Researcher: The target is a type II toxin-antitoxin system RelE/ParE family toxin: MAWHVELIPDAEAELLSLPPDMCARFLHIAEMLAEFGPQRVGMPHVRPLEGKLWEIRMTGWDGIARAIYVTRTGQRLVVLHVFVKKTQKTPRRAIETAVARMKED

The starting nanobody, numbered sequentially along its chain, is: QVQLQESGGGLVQPGGSLRLSCAASGFTFSSSNMYWVRQAPEKGLEWVSTISASGGGKYYKDSVKGRFTVSRDNAKNTLYLQMNSLKPEDAAQYYCAAFSIVNGRLSGYRGQGTQVTVSS

Computed backbone of the complex, before any changes:
Amino acid sequence: MAWHVELIPDAEAELLSLPPDMCARFLHIAEMLAEFGPQRVGMPHVRPLEGKLWEIRMTGWDGIARAIYVTRTGQRLVVLHVFVKKTQKTPRRAIETAVARMKED
Amino acid sequence: QVQLQESGGGLVQPGGSLRLSCAASGFTFSSSNMYWVRQAPEKGLEWVSTISASGGGKYYKDSVKGRFTVSRDNAKNTLYLQMNSLKPEDAAQYYCAAFSIVNGRLSGYRGQGTQVTVSS
């Protein structure tokens, strides 16, 4: 069963601003998610955050990046926020940004 | 219909050179960042190189910097990877890749690949 990976406009802009190696890692993981679904892909590529939020985990040569998503009806994976970070911890502000965007989606 | 077709792989001795090509159709090539990725047996897909849509931004995995050069010809809808000083660890199936986002929906594209074999 095929999944559809979607990005809201703000997340699309954020993806296009990523370092190239992290953007390439996102695209590879998104291809797996579209083909196999988030349950079958699993760790280390995706993990739950809180509530309905999940994250895609991209680690590149230049650092760490994350994409926060929710699943929606119709096998849609909707990316809400894409960002780089300096540590392995997902910042509270990133989670708050994704929550706000989820309510608008 | 998006199509990506890699070519130019083959058997080469260590220290040798190959030039890979990727013919693209079915999307606006000149507006797309393009990627080279590779896969060796029993290994995951590995990013090799990225080139921006204009060709002005060129990026490489550290282990290939100085040996590989990515380029593009937007008039011919063709992506290239010049591979010099090849090593046994470079042996893999090489793919060109792209993506598009249309009305928020991501579509990824990858060709069938071309095999690079480096003799020991």
């Amino acid at each position: 069963m095929a999944w559809h990976v979607e990005l809201i406009p703000d997340a699309e802009a954020e993806l296009l601003s990523l370092p190239p190696d992290m953007c390439a890692r996102f695209l590879h993981i998104a291809e797996m998610l579209a083909e196999f679904g988030p349950q079958r892909v699993g760790m280390p590529h995706v993990r739950p955050l809180e509530g309905k939020l999940w994250e895609i985990r991209m680690t590149g040569w230049d650092g760490i990046a994350r994409a926060i998503y929710v699943t929606r009806t119709g096998q849609r994976l909707v990316v809400l926020h894409v960002f780089v970070k300096k540590t392995q911890k997902t910042p509270r502000r990133a989670i708050e940004t994704a929550v706000a965007r989820m309510k608008e989606d | 219909q998006v199509q990506l077709q890699e070519s130019g792989g083959g058997l080469v001795q260590p220290g040798g050179s190959l030039r890979l090509s990727c013919a693209a159709s079915g999307f606006t090539f000149s507006s797309s960042n393009m990627y080279w990725v590779r896969q060796a047996p029993e290994k995951g897909l590995e990013w090799v190189s990225t080139i921006s849509a204009s060709g002005g931004g060129k990026y490489y995995k550290d282990s290939v910097k100085g040996r590989f050069t990515v380029s593009r010809d937007n008039a011919k809808n063709t992506l290239y990877l010049q591979m010099n000083s090849l090593k046994p660890e470079d042996a893999a199936q090489y793919y060109c890749a792209a993506f598009s986002i249309v009305n928020g929906r991501l579509s990824g594209y990858r060709g069938q690949g071309t095999q690079v074999t480096v003799s020991s």

Modeller: Every structure here, and every gain, loss or lack of change, is a computational estimate rather than a measurement.

Researcher: What does tyrosine in place of Arg105, in the binder's CDR3, do?

Modeller: It is expected to reduce affinity sharply. Arg105 lies against target His4 and forms a salt bridge with target Glu6. The variant has no reliable pose, but losing that charge pairing is a plausible cause.

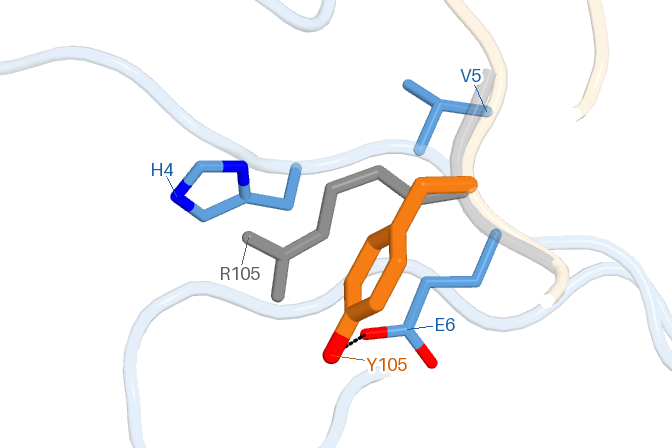
Tyrosine (orange) in place of Arg105 (gray), with target His4, Val5 and Glu6 in blue. Only one of the repeated predictions is pictured each time, with dashes for its possible hydrogen bonds; the discussion ignores those that don't recur across predictions.

Researcher: And isoleucine in place of Gly104, next door?

Modeller: That is expected to hurt badly. Gly104 makes a backbone-to-backbone hydrogen bond with target Leu7. The new contacts are uncertain, though a branched residue may resist the backbone shape this bond needs.

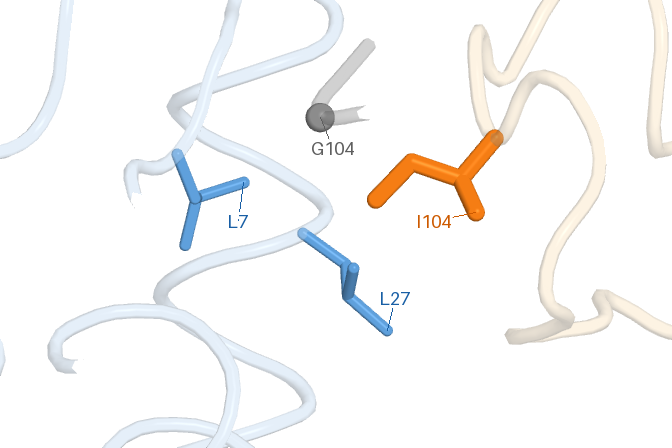
Isoleucine in place of Gly104, overlaid on the earlier design's pose, with target Leu7 and Leu27.

Researcher: What about phenylalanine in place of Arg105?

Modeller: It is expected to reduce affinity greatly, and no dependable pose emerges. Like tyrosine, it offers target Glu6 no positive charge, which may explain both results.

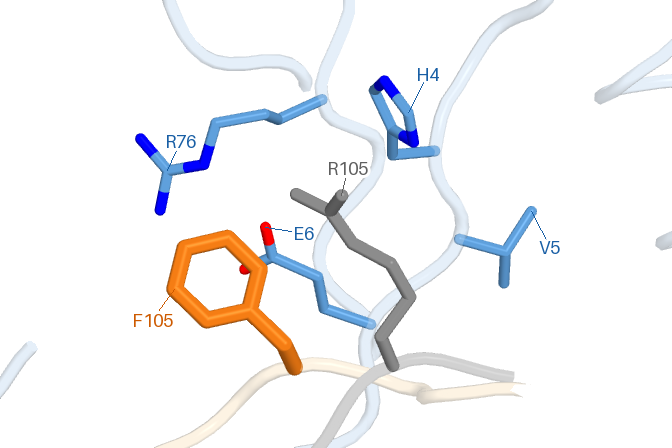
Phenylalanine in place of Arg105, with target His4, Val5, Glu6 and Arg76.

Researcher: Tyrosine in place of Phe99, also in CDR3, with methionine in place of Arg105?

Modeller: The pair is expected to hurt. Phe99 rests on a hydrophobic patch of target Leu16, Cys23 and Leu27. Tyrosine adds a polar hydroxyl, while methionine removes arginine's charge. The pose is uncertain, and either mutation could be responsible.

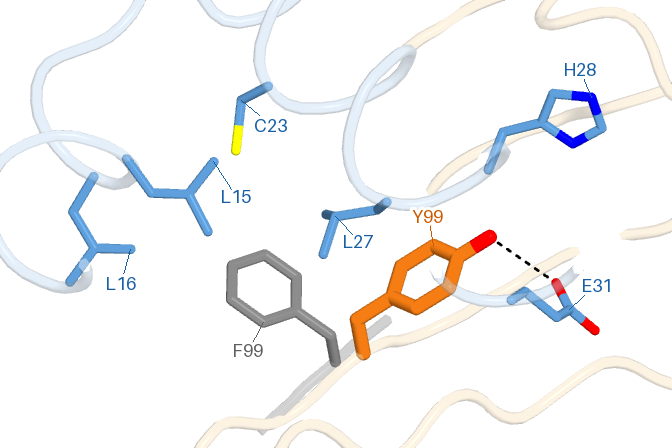
Tyrosine in place of Phe99, with target residues including Leu16, Cys23 and Leu27.

Researcher: How about isoleucine in place of Phe99 and glutamine in place of Gly104?

Modeller: Together they are expected to reduce affinity steeply. The binder gives up both the ring on that patch and glycine's flexibility beside target Leu7. It cannot be placed reliably, and this trial doesn't separate the two effects.

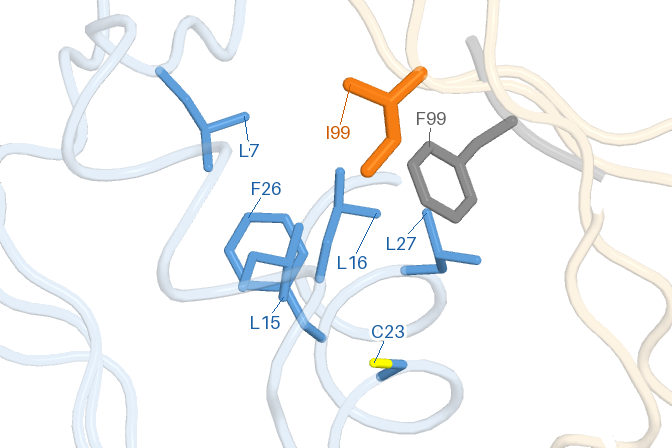
Isoleucine in place of Phe99, with target residues including Leu16, Cys23 and Leu27.

Researcher: Proline in place of Phe99, alone?

Modeller: This is expected to hurt severely. No trustworthy pose results, but proline probably covers less of the patch and constrains the backbone at the base of CDR3.

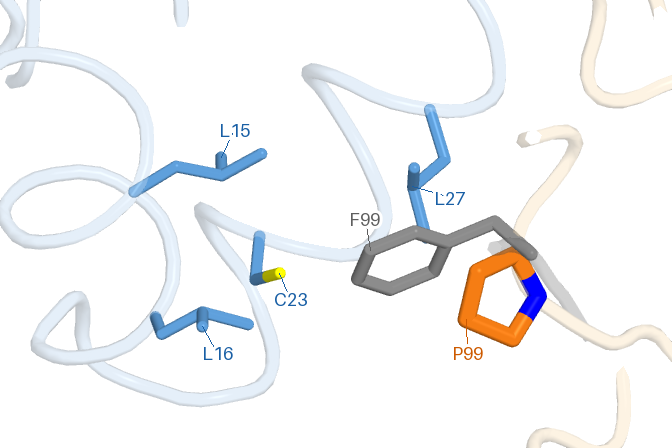
Proline in place of Phe99, overlaid on the earlier design's pose, with target Leu15, Leu16, Cys23 and Leu27.

Researcher: Alanine in place of Tyr35 in CDR1, plus phenylalanine in place of Leu106 in CDR3?

Modeller: They are expected to reduce affinity greatly. Tyr35 contacts target Ala24 and Leu27, while Leu106 touches target Val5 and Leu27 and hydrogen-bonds to Val5's backbone. With the new pose unclear, lost packing and crowding are both possible.

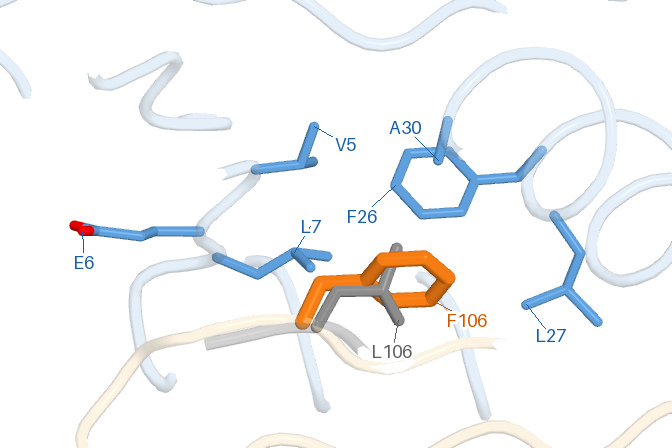
Phenylalanine in place of Leu106, with target residues including Val5, Phe26 and Leu27.

Researcher: What does serine in place of Gly108, in CDR3, do?

Modeller: It is expected to enhance affinity. Glycine has no consistent target contact, whereas serine grazes target Leu27 and Glu31. Its small hydroxyl group may suit the nearby carboxylate. This design replaces the starting one as the template for further mutations.

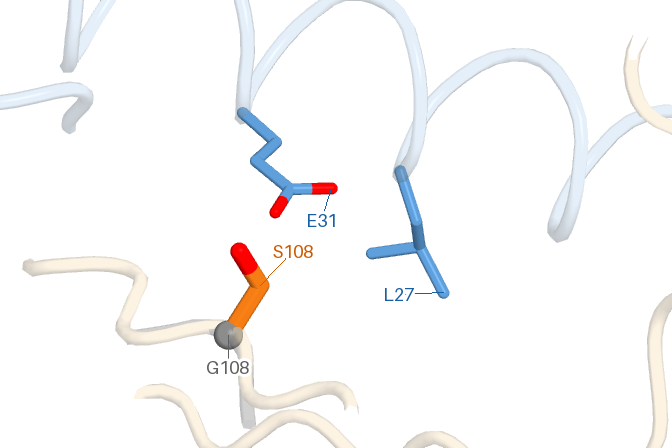
Serine in place of Gly108, with target Leu27 and Glu31.

Researcher: Leucine in place of Phe99, with serine in place of Arg105?

Modeller: That combination is expected to hurt badly. It removes both the ring on the hydrophobic patch and the charge facing target Glu6, and yields no convincing pose. Either loss could matter.

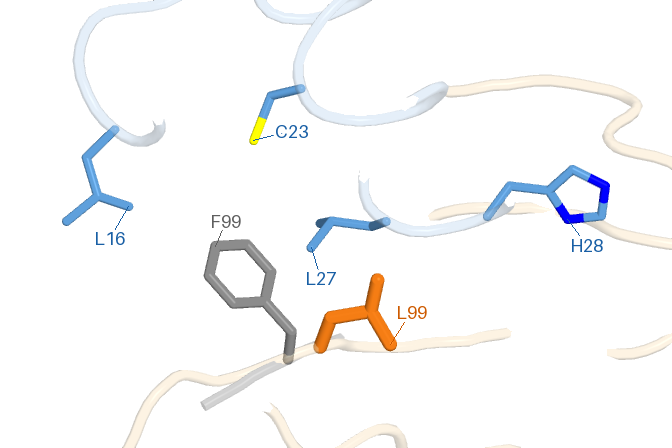
Leucine in place of Phe99, with target Leu16, Cys23, Leu27 and His28.

Researcher: Tryptophan in place of Asn33 in CDR1, and aspartate in place of Ser54 in CDR2?

Modeller: These are expected to enhance affinity greatly, and both enter the template. Neither original residue contacts the target steadily, nor does Asp54. Trp33 brushes target Leu16, and binder Tyr35 regains its starting contact with target Ala24. Tryptophan may extend the hydrophobic face, but neither mutation can be credited alone.

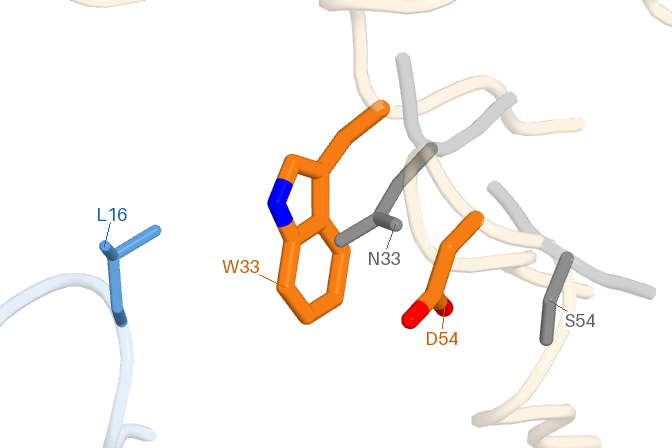
Tryptophan in place of Asn33 and aspartate in place of Ser54, with target Leu16.

Researcher: And leucine in place of Phe99 by itself?

Modeller: Even alone, it is expected to reduce affinity sharply. Leucine keeps target Leu27 but loses Leu16 and Cys23. Binder Ile101 also leaves target Leu7, while binder Leu106 trades target Leu27 for Leu7 and Phe26. Hydrophobicity seems insufficient without the ring's reach and shape.

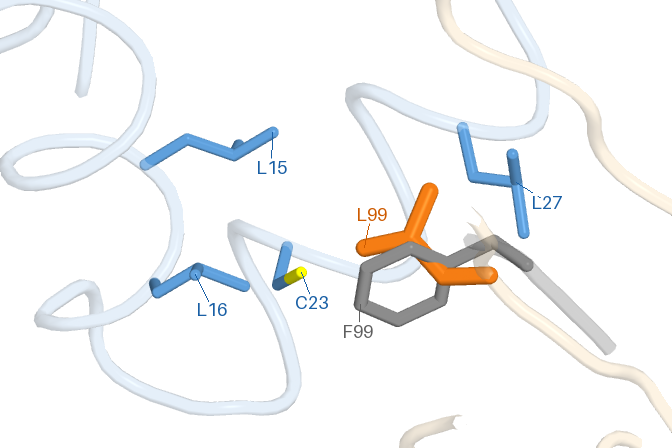
Leucine in place of Phe99, with target Leu15, Leu16, Cys23 and Leu27.

Researcher: Tyrosine in place of Ser32 in CDR1, with glutamate in place of Ser52 in CDR2?

Modeller: The pair is expected to help, and the template takes both. Neither position has a persistent target contact before or after, so contacts don't explain the gain.

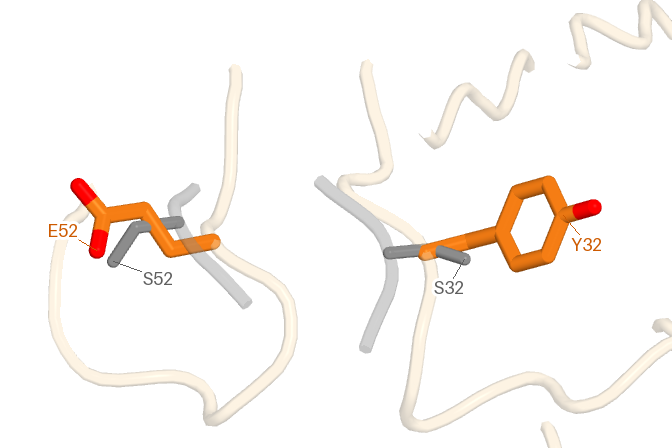
Tyrosine in place of Ser32 and glutamate in place of Ser52, with no target residue close enough to draw.

Researcher: What about histidine in place of Ser108?

Modeller: Affinity is expected to stay about level. In the current template, Ser108 touches and hydrogen-bonds to target Glu31. Histidine lacks that bond but lies against target Leu27 as well as Glu31, perhaps an even trade. Serine stays.

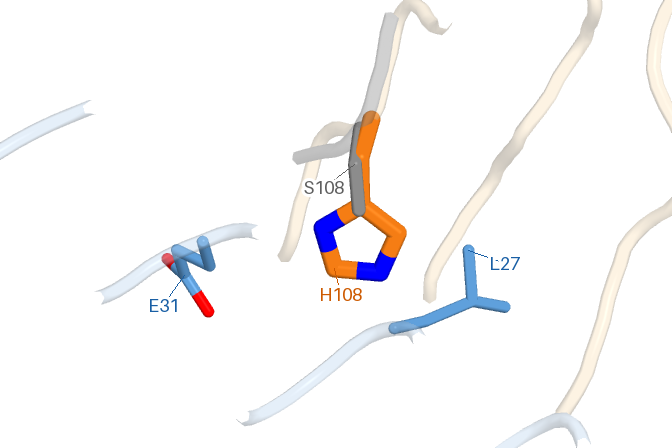
Histidine in place of Ser108, with target Leu27 and Glu31.

Researcher: Tryptophan in place of both Tyr35 and Ser108?

Modeller: This is expected to hurt greatly. Position 35 keeps target Leu27 but exchanges Ala24 for Cys23. Trp108 meets target Leu27 and Glu31 without serine's hydrogen bond. Two bulky side chains may fit poorly along one helix, though their separate effects are unknown.

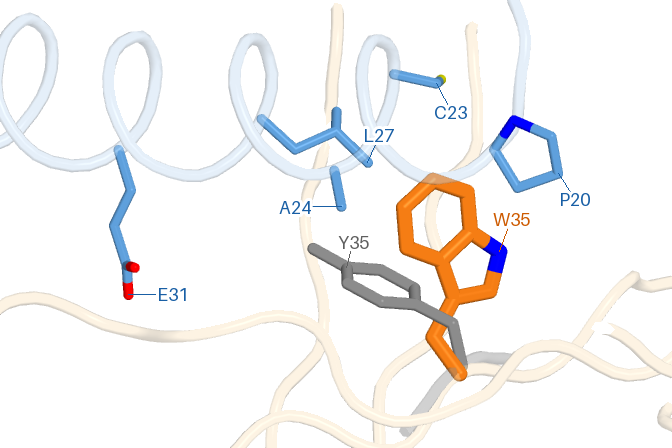
Tryptophan in place of Tyr35, with target residues including Cys23, Ala24 and Leu27.

Researcher: Arginine in place of Asn103, in CDR3?

Modeller: It is expected to make little difference. Neither residue engages the target consistently, so the added charge apparently finds no partner. The template keeps asparagine.

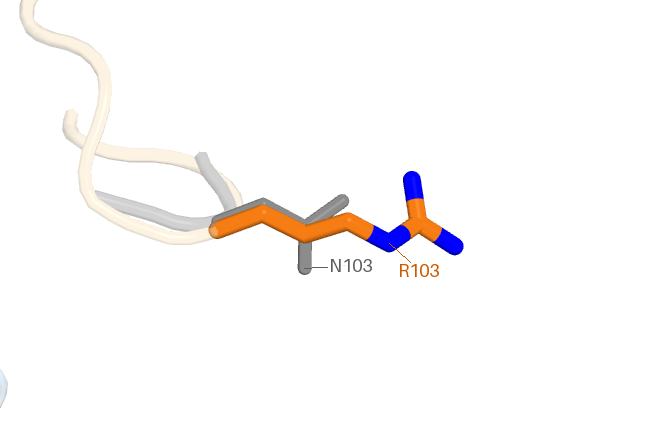
Arginine in place of Asn103, with no target residue near enough to show.

Researcher: Proline in place of Ala53 in CDR2, and glutamate in place of Ser107 in CDR3?

Modeller: Together they are expected to leave affinity roughly unchanged. Neither position holds a target contact before or after. Binder Ser108 loses its hydrogen bond to target Glu31, again suggesting that bond is dispensable. Neither mutation is kept.

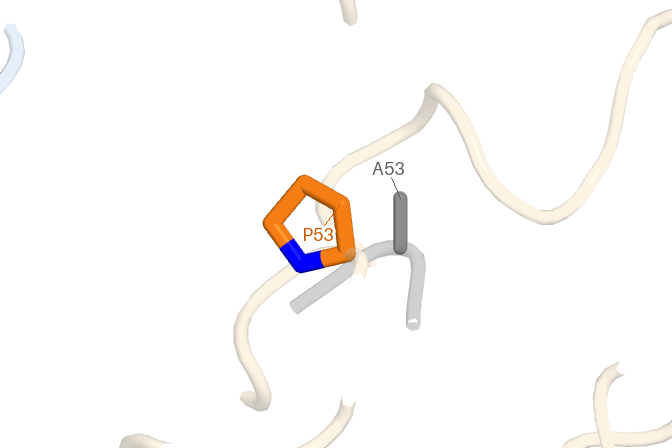
Proline in place of Ala53, with no target residue close enough to draw.

Researcher: Which design is best overall?

Modeller: The template carrying Tyr32, Trp33, Glu52, Asp54 and Ser108, which together are expected to enhance affinity greatly over the start: QVQLQESGGGLVQPGGSLRLSCAASGFTFSSYWMYWVRQAPEKGLEWVSTIEADGGGKYYKDSVKGRFTVSRDNAKNTLYLQMNSLKPEDAAQYYCAAFSIVNGRLSSYRGQGTQVTVSS

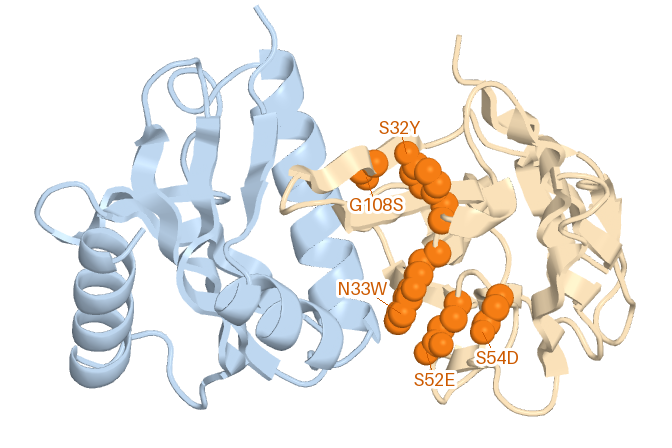
The final complex, target pale blue and binder pale orange, with side chains that differ from the start as orange spheres.

Researcher: What does this target want from a binder?

Modeller: The predictions favor hydrophobic cover for its helical face, with binder Phe99 on target Leu16 and Leu27, and binder Tyr35 on target Ala24 and Leu27. Along the target's strand, they favor backbone hydrogen bonds from binder Gly104 and Leu106 to target Leu7 and Val5, with positively charged Arg105 facing target Glu6. Binder Leu45, Trp47, Tyr59 and Ile101 add packing, and binder Arg110 pairs with target Glu31, though no trial varies these.

At the binder's rim, the predictions favor serine or histidine at 108, Trp33 paired with Asp54, and Tyr32 paired with Glu52. They argue against leucine or proline at 99, isoleucine at 104 and uncharged aromatics at 105, and against combining Ala35 with Phe106 or Trp35 with Trp108.